# An antibody Fv against a CopG-domain protein

The starting design was an antibody Fv whose heavy chain (HC) and light chain (LC) loops lay across the target's β-strands and neighbouring loops. The target was a ribbon-helix-helix protein CopG domain-containing protein from unclassified Caudoviricetes.

Target sequence: MTGIRVYTLLTPGQKAELTALAAKLDRSVSYLIGRAIKDHIGGRARYSSAEATKKVFTRTDKETADRVKAVAAANSVHEWEVVNAAVETYLEAQN

Starting design: VH: EVQLQESGAELMKPGASVKISCKATGYTFTENDIEWIKQRPGHSLEWIGEIDPGDGITYYNEKVKGKVTFTADASSNTAYMQLSSLTSEDSAVYYCARLDLGLDYWGQGTTLTVSS VL: DIELTQSPATLSVTPGDSVSLSCRASQSVSEFLHWYQQKSHESPRLLIKYASTRESGIPSRFSGSGSGTDFTLSINSVETEDFGVYFCQQGYIVPDTFGGGTKLDIK

Computed backbone of the complex, before any changes:
């Protein structure tokens, strides 16, 4: 099954960085979140920011959505926190 | 102000092909998916699919597989939907809409009539 | 495909009445459930996105609630401008789907 939506919450700073990167690469924010999940899921020890308020989303495949669920369960955190951590790692890797 | 401007009404014969355009203004075209929605008279709305103008990735309703093709031209801020092998079942109003969690801005609709 | 069942199919009310419209999904759509109003010969208008977030410019008498499979659109003190058809839509799993609509008639 493909075409499953996943979401995250981003801080205003994360949202601004991701938006600027998307414009620089001539891509959508949605595309970059998808890349972040595929490339960087499970790579962080800490999850979520208290200031994460900007809801963003993407579509992904079932394998990736299941990995998000599995990592969230293993760390006792929400799925959106797993996605947020993947986005943060992705943004750091782009420096 | 965000606007989606669709091409004008089409009167077509069975078996023909048609290409409907959706020109976006008032936002950065590559930041949001464009979705295409069909509505037959007196019926509910039917999702045809979507295109991400930033990378060309598409999702289609399986019911329209082989009939519909989406493209997007970032240089003209225009999304396109091509329907092929037209039948009377394709007679409907077709909307393009911008995705921002929900469909927050809609085109005015393009009426397609397919008749002998 | 995820089926969305809207009820009632038609609702006749007097201005000033408060109403609730139901949308039930055949399987969970998380909170990716949106509500639209469509008046005769017009494009749909987004009212509520992501189950409960009111779109900018939508009057506060409209509110949405629910998650998973059971969703509600509430209109407090219906006004004459509110008549039309209301659709729910899930955007969780391809293909996205719409409900059959609830027609709100003013008595």
């Amino acid at each position: 099954m493909t075409g499953i939506r996943v979401y995250t919450l981003l801080t205003p700073g994360q949202k601004a960085e991701l938006t600027a990167l998307a414009a620089k690469l001539d891509r959508s924010v949605s595309y970059l979140i998808g890349r972040a999940i595929k490339d960087h899921i499970g790579g962080r020890a800490r999850y979520s920011s208290a200031e994460a308020t900007k809801k963003v989303f993407t579509r992904t495949d079932k394998e990736t959505a299941d990995r998000v669920k599995a990592v969230a369960a293993a760390n006792s955190v929400h799925e959106w926190e797993v996605v947020n951590a993947a986005v943060e790692t992705y943004l750091e890797a782009q420096n | 102000e965000v606007q989606l401007q669709e091409s004008g009404a089409e009167l077509m014969k069975p078996g023909a092909s048609v290409k409907i355009s959706c020109k976006a203004t008032g936002y950065t075209f590559t930041e949001n998916d464009i979705e295409w929605i069909k509505q037959r008279p007196g019926h509910s709305l039917e999702w045809i699919g979507e295109i991400d103008p930033g990378d060309g990735i598409t999702y289609y309703n399986e019911k329209v597989k082989g009939k519909v093709t989406f493209t997007a031209d970032a240089s003209s801020n225009t999304a396109y939907m091509q329907l092929s092998s037209l039948t009377s079942e394709d007679s409907a109003v077709y909307y393009c809409a911008r995705l921002d969690l929900g469909l927050d801005y809609w085109g005015q609709g393009t009426t397609l009539t397919v008749s002998s | 495909d995820i089926e969305l069942t809207q009820s009632p199919a038609t609702l006749s009310v007097t201005p000033g009445d408060s109403v609730s419209l139901s949308c039930r999904a055949s399987q969970s759509v998380s909170e990716f459930l949106h509500w639209y109003q469509q008046k005769s010969h017009e494009s749909p208008r987004l009212l509520i996105k992501y189950a409960s977030t009111r779109e900018s410019g939508i009057p506060s008498r409209f509110s949405g609630s629910g998650s998973g499979t059971d969703f509600t659109l509430s209109i407090n003190s219906v006004e004459t401008e509110d008549f039309g058809v209301y659709f729910c839509q899930q955007g969780y799993i391809v293909p996205d789907t719409f409900g059959g609509g609830t027609k709100l008639d003013i008595k």

Residues are numbered sequentially along each chain, not by an antibody convention. Every statement about binding rests on a computed assessment of a modelled structure, with nothing measured.

Acidic binder residues surrounded the target's R5 and R59: HC E35 formed a salt bridge with R5, LC D96 with R59, and HC E50 with both. In CDR-L3, the backbone of LC G91, Y92 and V94 hydrogen-bonded to target R5 and G3. CDR-H2 met the target around R27 and S28, while HC L99, HC L101 and LC F32 rested against target F57.

## 1. HC L99K

HC L99K was predicted to weaken binding greatly. The CDR-H3 leucine had touched target F57, whereas the lysine variant could not be placed reliably on the target. A positive charge was probably unwelcome on a surface rich in arginine and lysine. The starting design remained the parent.

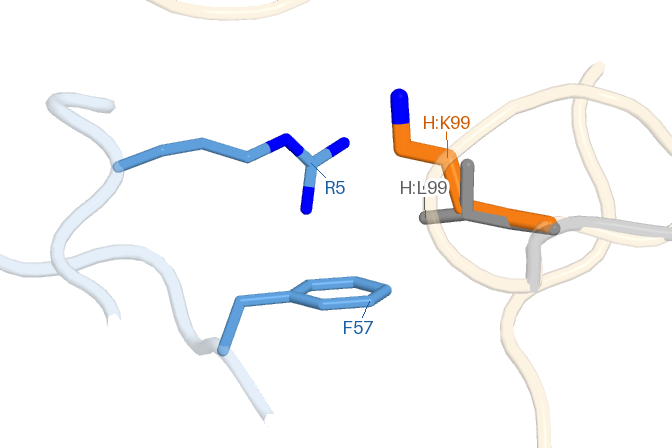
HC L99K laid onto the parent's pose, with the old side chain in gray, the new one in orange and target R5 and F57 in blue. Dashes in these pictures mark polar contacts in a single prediction; the description keeps to bonds found in a majority of the models.

## 2. HC L99N/LC F32Y

With HC L99N/LC F32Y, predicted affinity increased. HC N99 only grazed target R5 and F57, giving up the leucine's packing. In CDR-L1, phenylalanine had lain against target R5 and F57; tyrosine lay against R5 and Y7 and hydrogen-bonded to their backbone.

A hydroxyl lets an aromatic ring engage the exposed backbone of a strand, which may have helped, but neither substitution was tested alone. This variant became the parent.

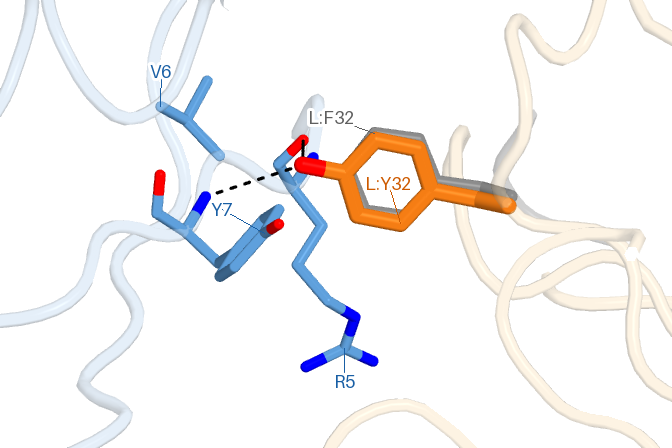
LC F32Y beside target R5, V6 and Y7, with the old binder laid onto the new pose.

## 3. LC G91D

LC G91D was expected to reduce affinity sharply. The glycine's backbone hydrogen bond to target R5 disappeared, and aspartate merely brushed R5 and Y7. HC L101 also lost its contact with target K55. Although the charge complemented arginine, there may have been too little room for a side chain.

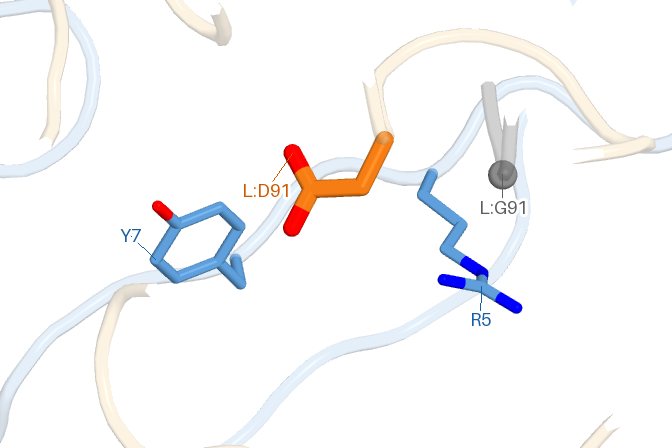
LC G91D with target R5 and Y7.

## 4. HC D55S/N99L

Predicted affinity decreased steeply for HC D55S/N99L. In CDR-H2, D55 had touched and hydrogen-bonded to target S28, but serine made no lasting contact. The restored HC L99 met target K55 instead of its original partner, F57. Either substitution, or both, could have been responsible.

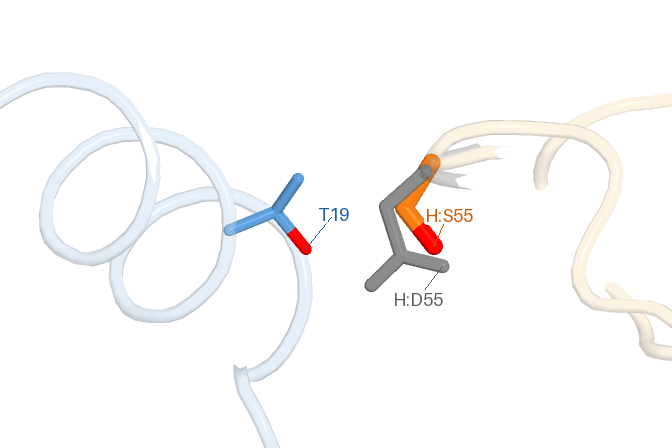
HC D55S and target T19, with the old binder laid onto the new pose.

## 5. HC D100Y

The CDR-H3 substitution HC D100Y was predicted to weaken binding substantially. Aspartate had formed a salt bridge with target K55, whereas tyrosine leaned on target T53. The binder shifted, and LC Y50 came away from target Y7. A neutral ring was apparently a poor replacement for the charge pair.

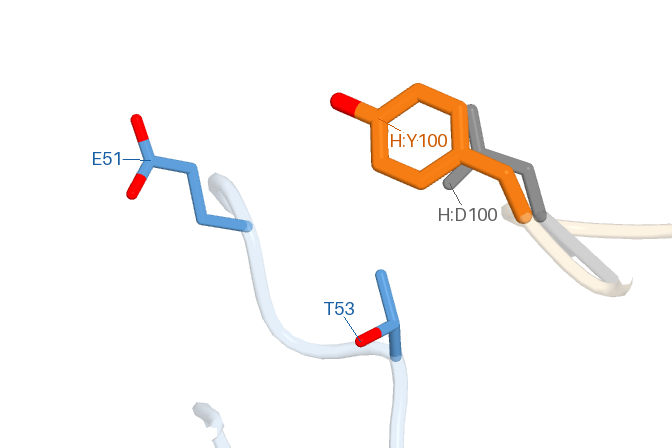
HC D100Y near target E51 and T53, with the old binder superposed on the new pose.

## 6. HC L101Y

HC L101Y was expected to reduce affinity. Tyrosine touched the same target residues as the CDR-H3 leucine, namely Y7, K55 and F57. The larger ring found no new partner, but the contacts did not explain the decline.

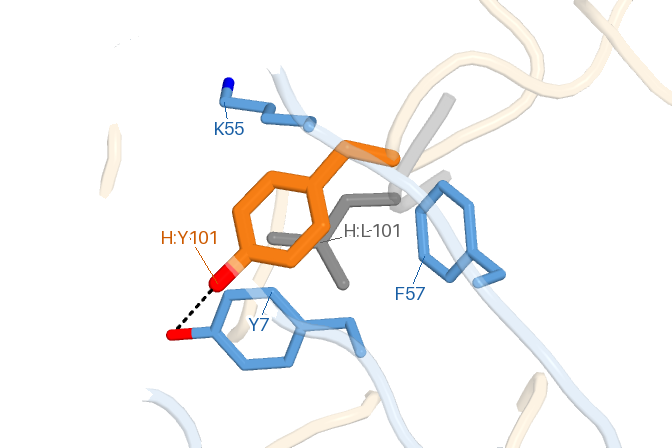
HC L101Y with target Y7, K55 and F57.

## 7. LC G91T

For LC G91T, predicted affinity decreased greatly. The backbone hydrogen bond to target R5 was lost, threonine scarcely reached target Y7, and the binder adopted a different pose. A charged and a neutral side chain had now both fared badly, suggesting that this position depended on glycine's small size or backbone freedom.

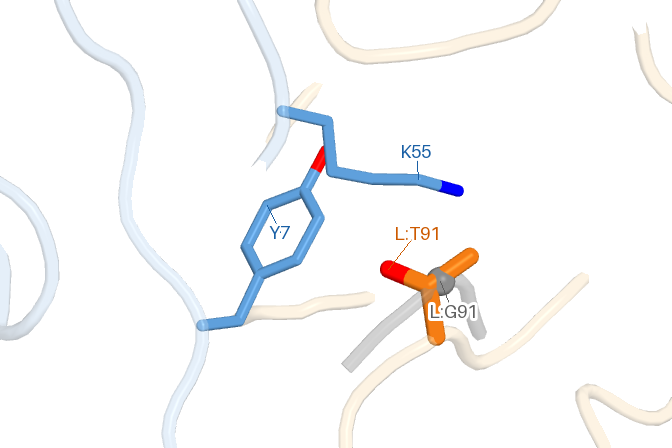
LC G91T near target Y7 and K55, with the old binder laid onto the new pose.

## 8. HC Y59E

HC Y59E was predicted to weaken binding markedly. The CDR-H2 tyrosine had rested against target R59, but glutamate found no stable partner despite its complementary charge. The pose shifted, and LC Y92 lost a hydrogen bond to target K69. The broad ring may have supported the arginine in a way that a flexible acid could not.

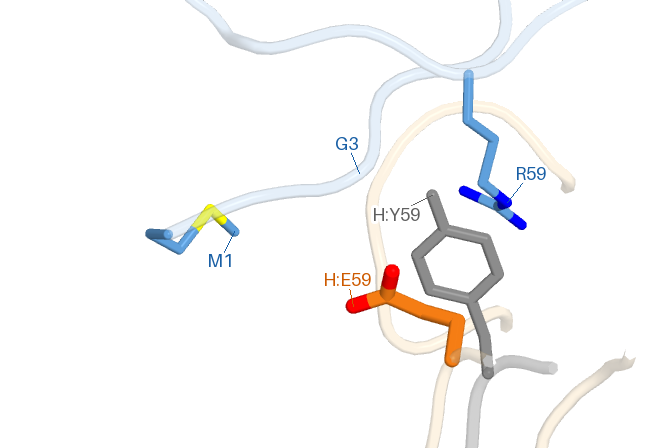
HC Y59E with target M1, G3 and R59.

## 9. HC Y59V

HC Y59V was also expected to reduce affinity greatly. Where the parent had held tyrosine against target R59, this variant gave no trustworthy pose. Valine is short and branched, so hydrophobicity without the ring's reach seemed insufficient.

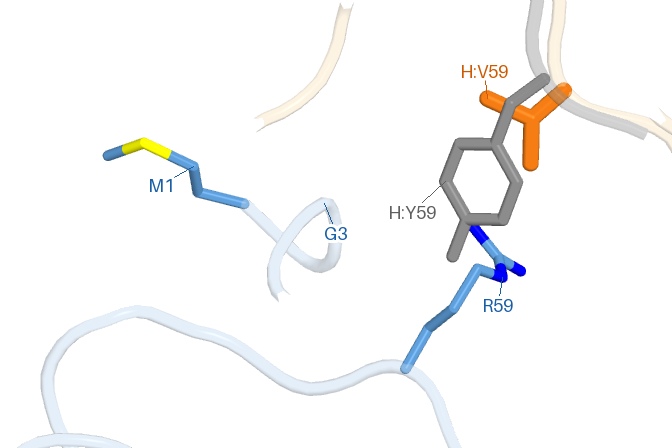
HC Y59V with target M1, G3 and R59.

## 10. HC G54D/L101Q

Combining HC G54D/L101Q caused a large decrease in predicted affinity. In the parent, HC G54 had lightly touched target S28, and HC L101 had contacted target Y7, K55 and F57. The variant's placement was too uncertain to assign new contacts, and the effects of the substitutions could not be separated.

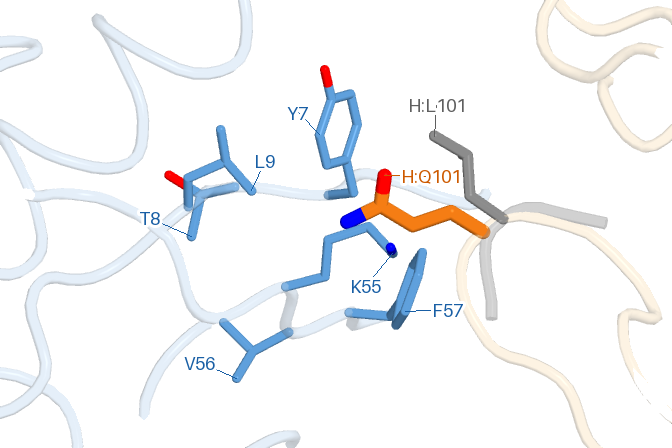
HC L101Q laid onto the parent's pose, among target residues including Y7, K55 and F57.

## 11. LC V94I

LC V94I was predicted to weaken binding. Isoleucine kept valine's packing against target G3 and R59 but lost the main-chain hydrogen bond with G3. The bond from LC Y92 to target K69 went too. The extra carbon may have nudged CDR-L3 out of its close backbone pairing.

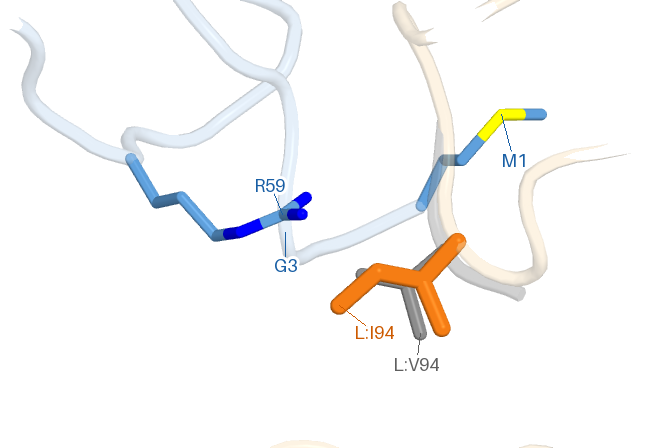
LC V94I with target M1, G3 and R59.

## 12. HC D100W

Predicted affinity decreased sharply with HC D100W. The substitution removed the aspartate that had paired with target K55, and no dependable pose emerged. As with tyrosine here, lost charge and added bulk were plausible causes.

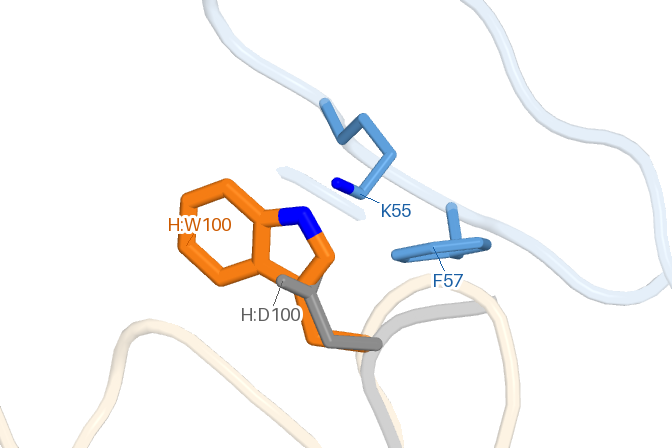
HC D100W laid onto the parent's pose, beside target K55 and F57.

## 13. HC E31D/N99D

HC E31D/N99D was expected to reduce affinity. In CDR-H1, the shorter acid kept the salt bridge with target K15. HC D99 turned asparagine's faint contacts into a salt bridge with target R5 and packing against F57, while HC E35 gained a salt bridge with target R59.

However, LC Y32 stopped packing against target Y7, and LC Y92 lost its bond to target K69. These losses may have outweighed the new charge pairs, though neither substitution could be singled out.

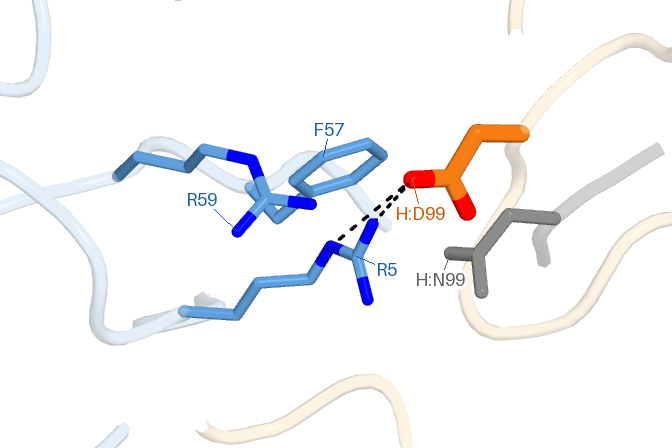
HC N99D with target R5, F57 and R59.

## 14. HC Y59D

HC Y59D was predicted to weaken binding severely. Aspartate preserved tyrosine's contact with target R59 and added a salt bridge to it. Yet the binder shifted, and that arginine lost both its salt bridge with LC D96 and its packing with LC V94. The bond between LC Y92 and target K69 also broke. The new acid appeared to compete for an arginine that was already well served.

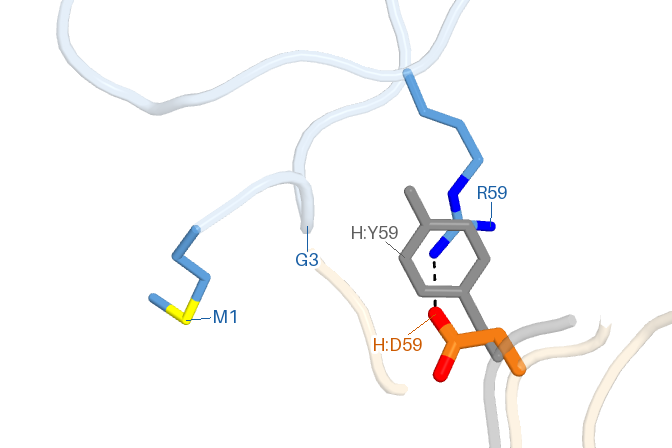
HC Y59D with target M1, G3 and R59.

## 15. HC D100L

With HC D100L, predicted affinity decreased. The salt bridge to target K55 gave way to a glancing contact with target F57. Every replacement at this position had removed the charge and fared worse, which pointed to a need for the acid. Leucine may have cost less than the aromatics because it was smaller.

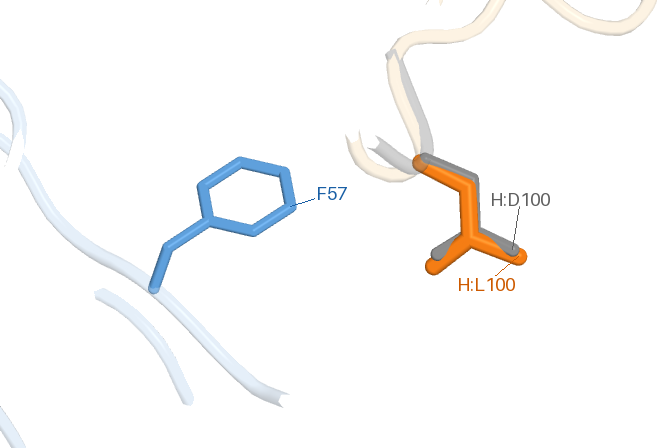
HC D100L and target F57, with the old binder superposed on the new pose.

## 16. HC L101E

HC L101E was expected to enhance affinity. Glutamate retained leucine's packing against target K55 and F57 but not Y7, which also lost its packing with LC Y32 and Y50. Meanwhile, HC D55 gained packing and a salt bridge with target R27, along with a hydrogen bond to the backbone of target S28.

Glutamate's methylene groups can pack while its charge complements a basic surface, although it made no salt bridge here. The benefit may have come partly from the closer fit of CDR-H2. This variant became the parent.

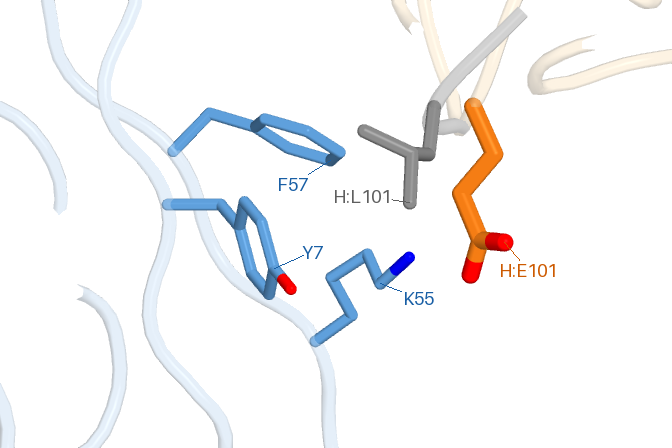
HC L101E with target Y7, K55 and F57.

## 17. HC D55M

Against the new parent, HC D55M was predicted to weaken binding greatly. Methionine still touched target R27 and Y31 but lacked aspartate's salt bridge to R27 and hydrogen bonds to S28. The salt bridge from HC D33 to target R5 and the bond from LC Y92 to target K69 were also lost. The carboxylate probably mattered more than packing alone, consistent with the earlier serine-containing variant.

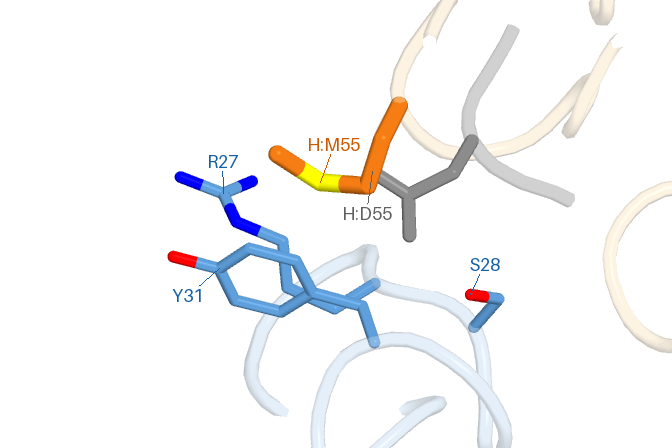
HC D55M with target R27, S28 and Y31.

## 18. HC D33W

HC D33W was predicted to strengthen binding. This CDR-H1 position gave up its salt bridge with target R5, and tryptophan instead lay against target S30, F57 and R59 and hydrogen-bonded to S30. HC I57 gained contact with target Y31, and LC Y32 regained a hydrogen bond to the backbone of target R5. HC Y59 exchanged target G3 for M1, while HC E50 lost its packing against target R59 but kept the salt bridge.

Since other acids still served target R5, the aspartate was probably dispensable, and the indole offered both a broad surface and a hydrogen-bond donor. The substitution was kept.

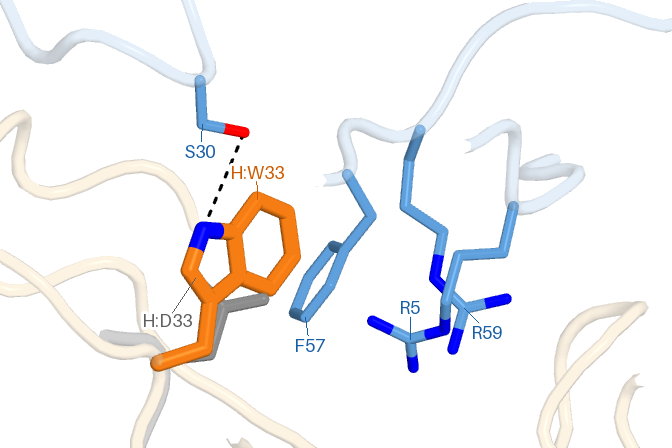
HC D33W with target R5, S30, F57 and R59.

## The resulting design

The best design carried HC D33W/L99N/L101E and LC F32Y. Its interface was modelled with confidence, and its predicted affinity was far higher than that of the starting design.

Final design: VH: EVQLQESGAELMKPGASVKISCKATGYTFTENWIEWIKQRPGHSLEWIGEIDPGDGITYYNEKVKGKVTFTADASSNTAYMQLSSLTSEDSAVYYCARNDEGLDYWGQGTTLTVSS VL: DIELTQSPATLSVTPGDSVSLSCRASQSVSEYLHWYQQKSHESPRLLIKYASTRESGIPSRFSGSGSGTDFTLSINSVETEDFGVYFCQQGYIVPDTFGGGTKLDIK

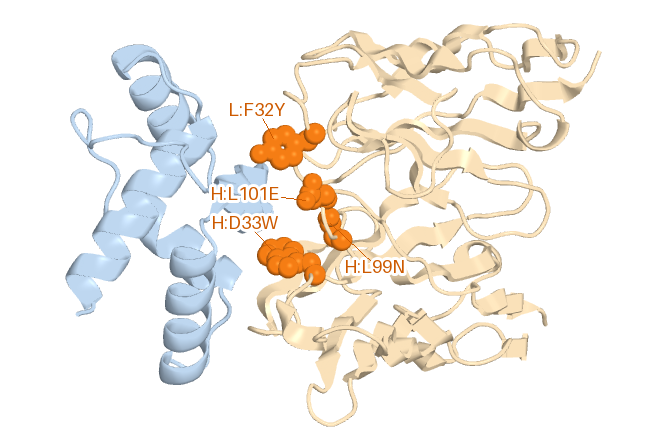
The whole final complex, with the target in pale blue, the binder in pale orange and the side chains that differ from the start as orange spheres.

## What this target wants from a binder

The predictions favored well-placed acids against the target's basic residues. HC E50 and LC D96 held target R5 and R59, and HC D55 engaged target R27 and S28. HC D100 paired with a target lysine, K55 earlier and K54 in the final model, while HC E101 lay against target K55.

They also favored aromatic rings at particular sites: tryptophan at HC 33 across target S30, F57 and R59, and tyrosine at HC 59 against R59. Tyrosine at LC 32 bonded to the target's strand backbone, though its benefit was seen only together with HC N99. CDR-L3 did best with LC G91 and V94, which preserved its backbone hydrogen bonds to target R5 and G3.

The predictions disfavored lysine at HC 99, added bulk at LC 91, LC 94 or HC 101, and loss of the acid at HC 55 or HC 100. They also argued against adding acids wherever an arginine was near, since designs that gained salt bridges while losing established light-chain contacts could still fare worse.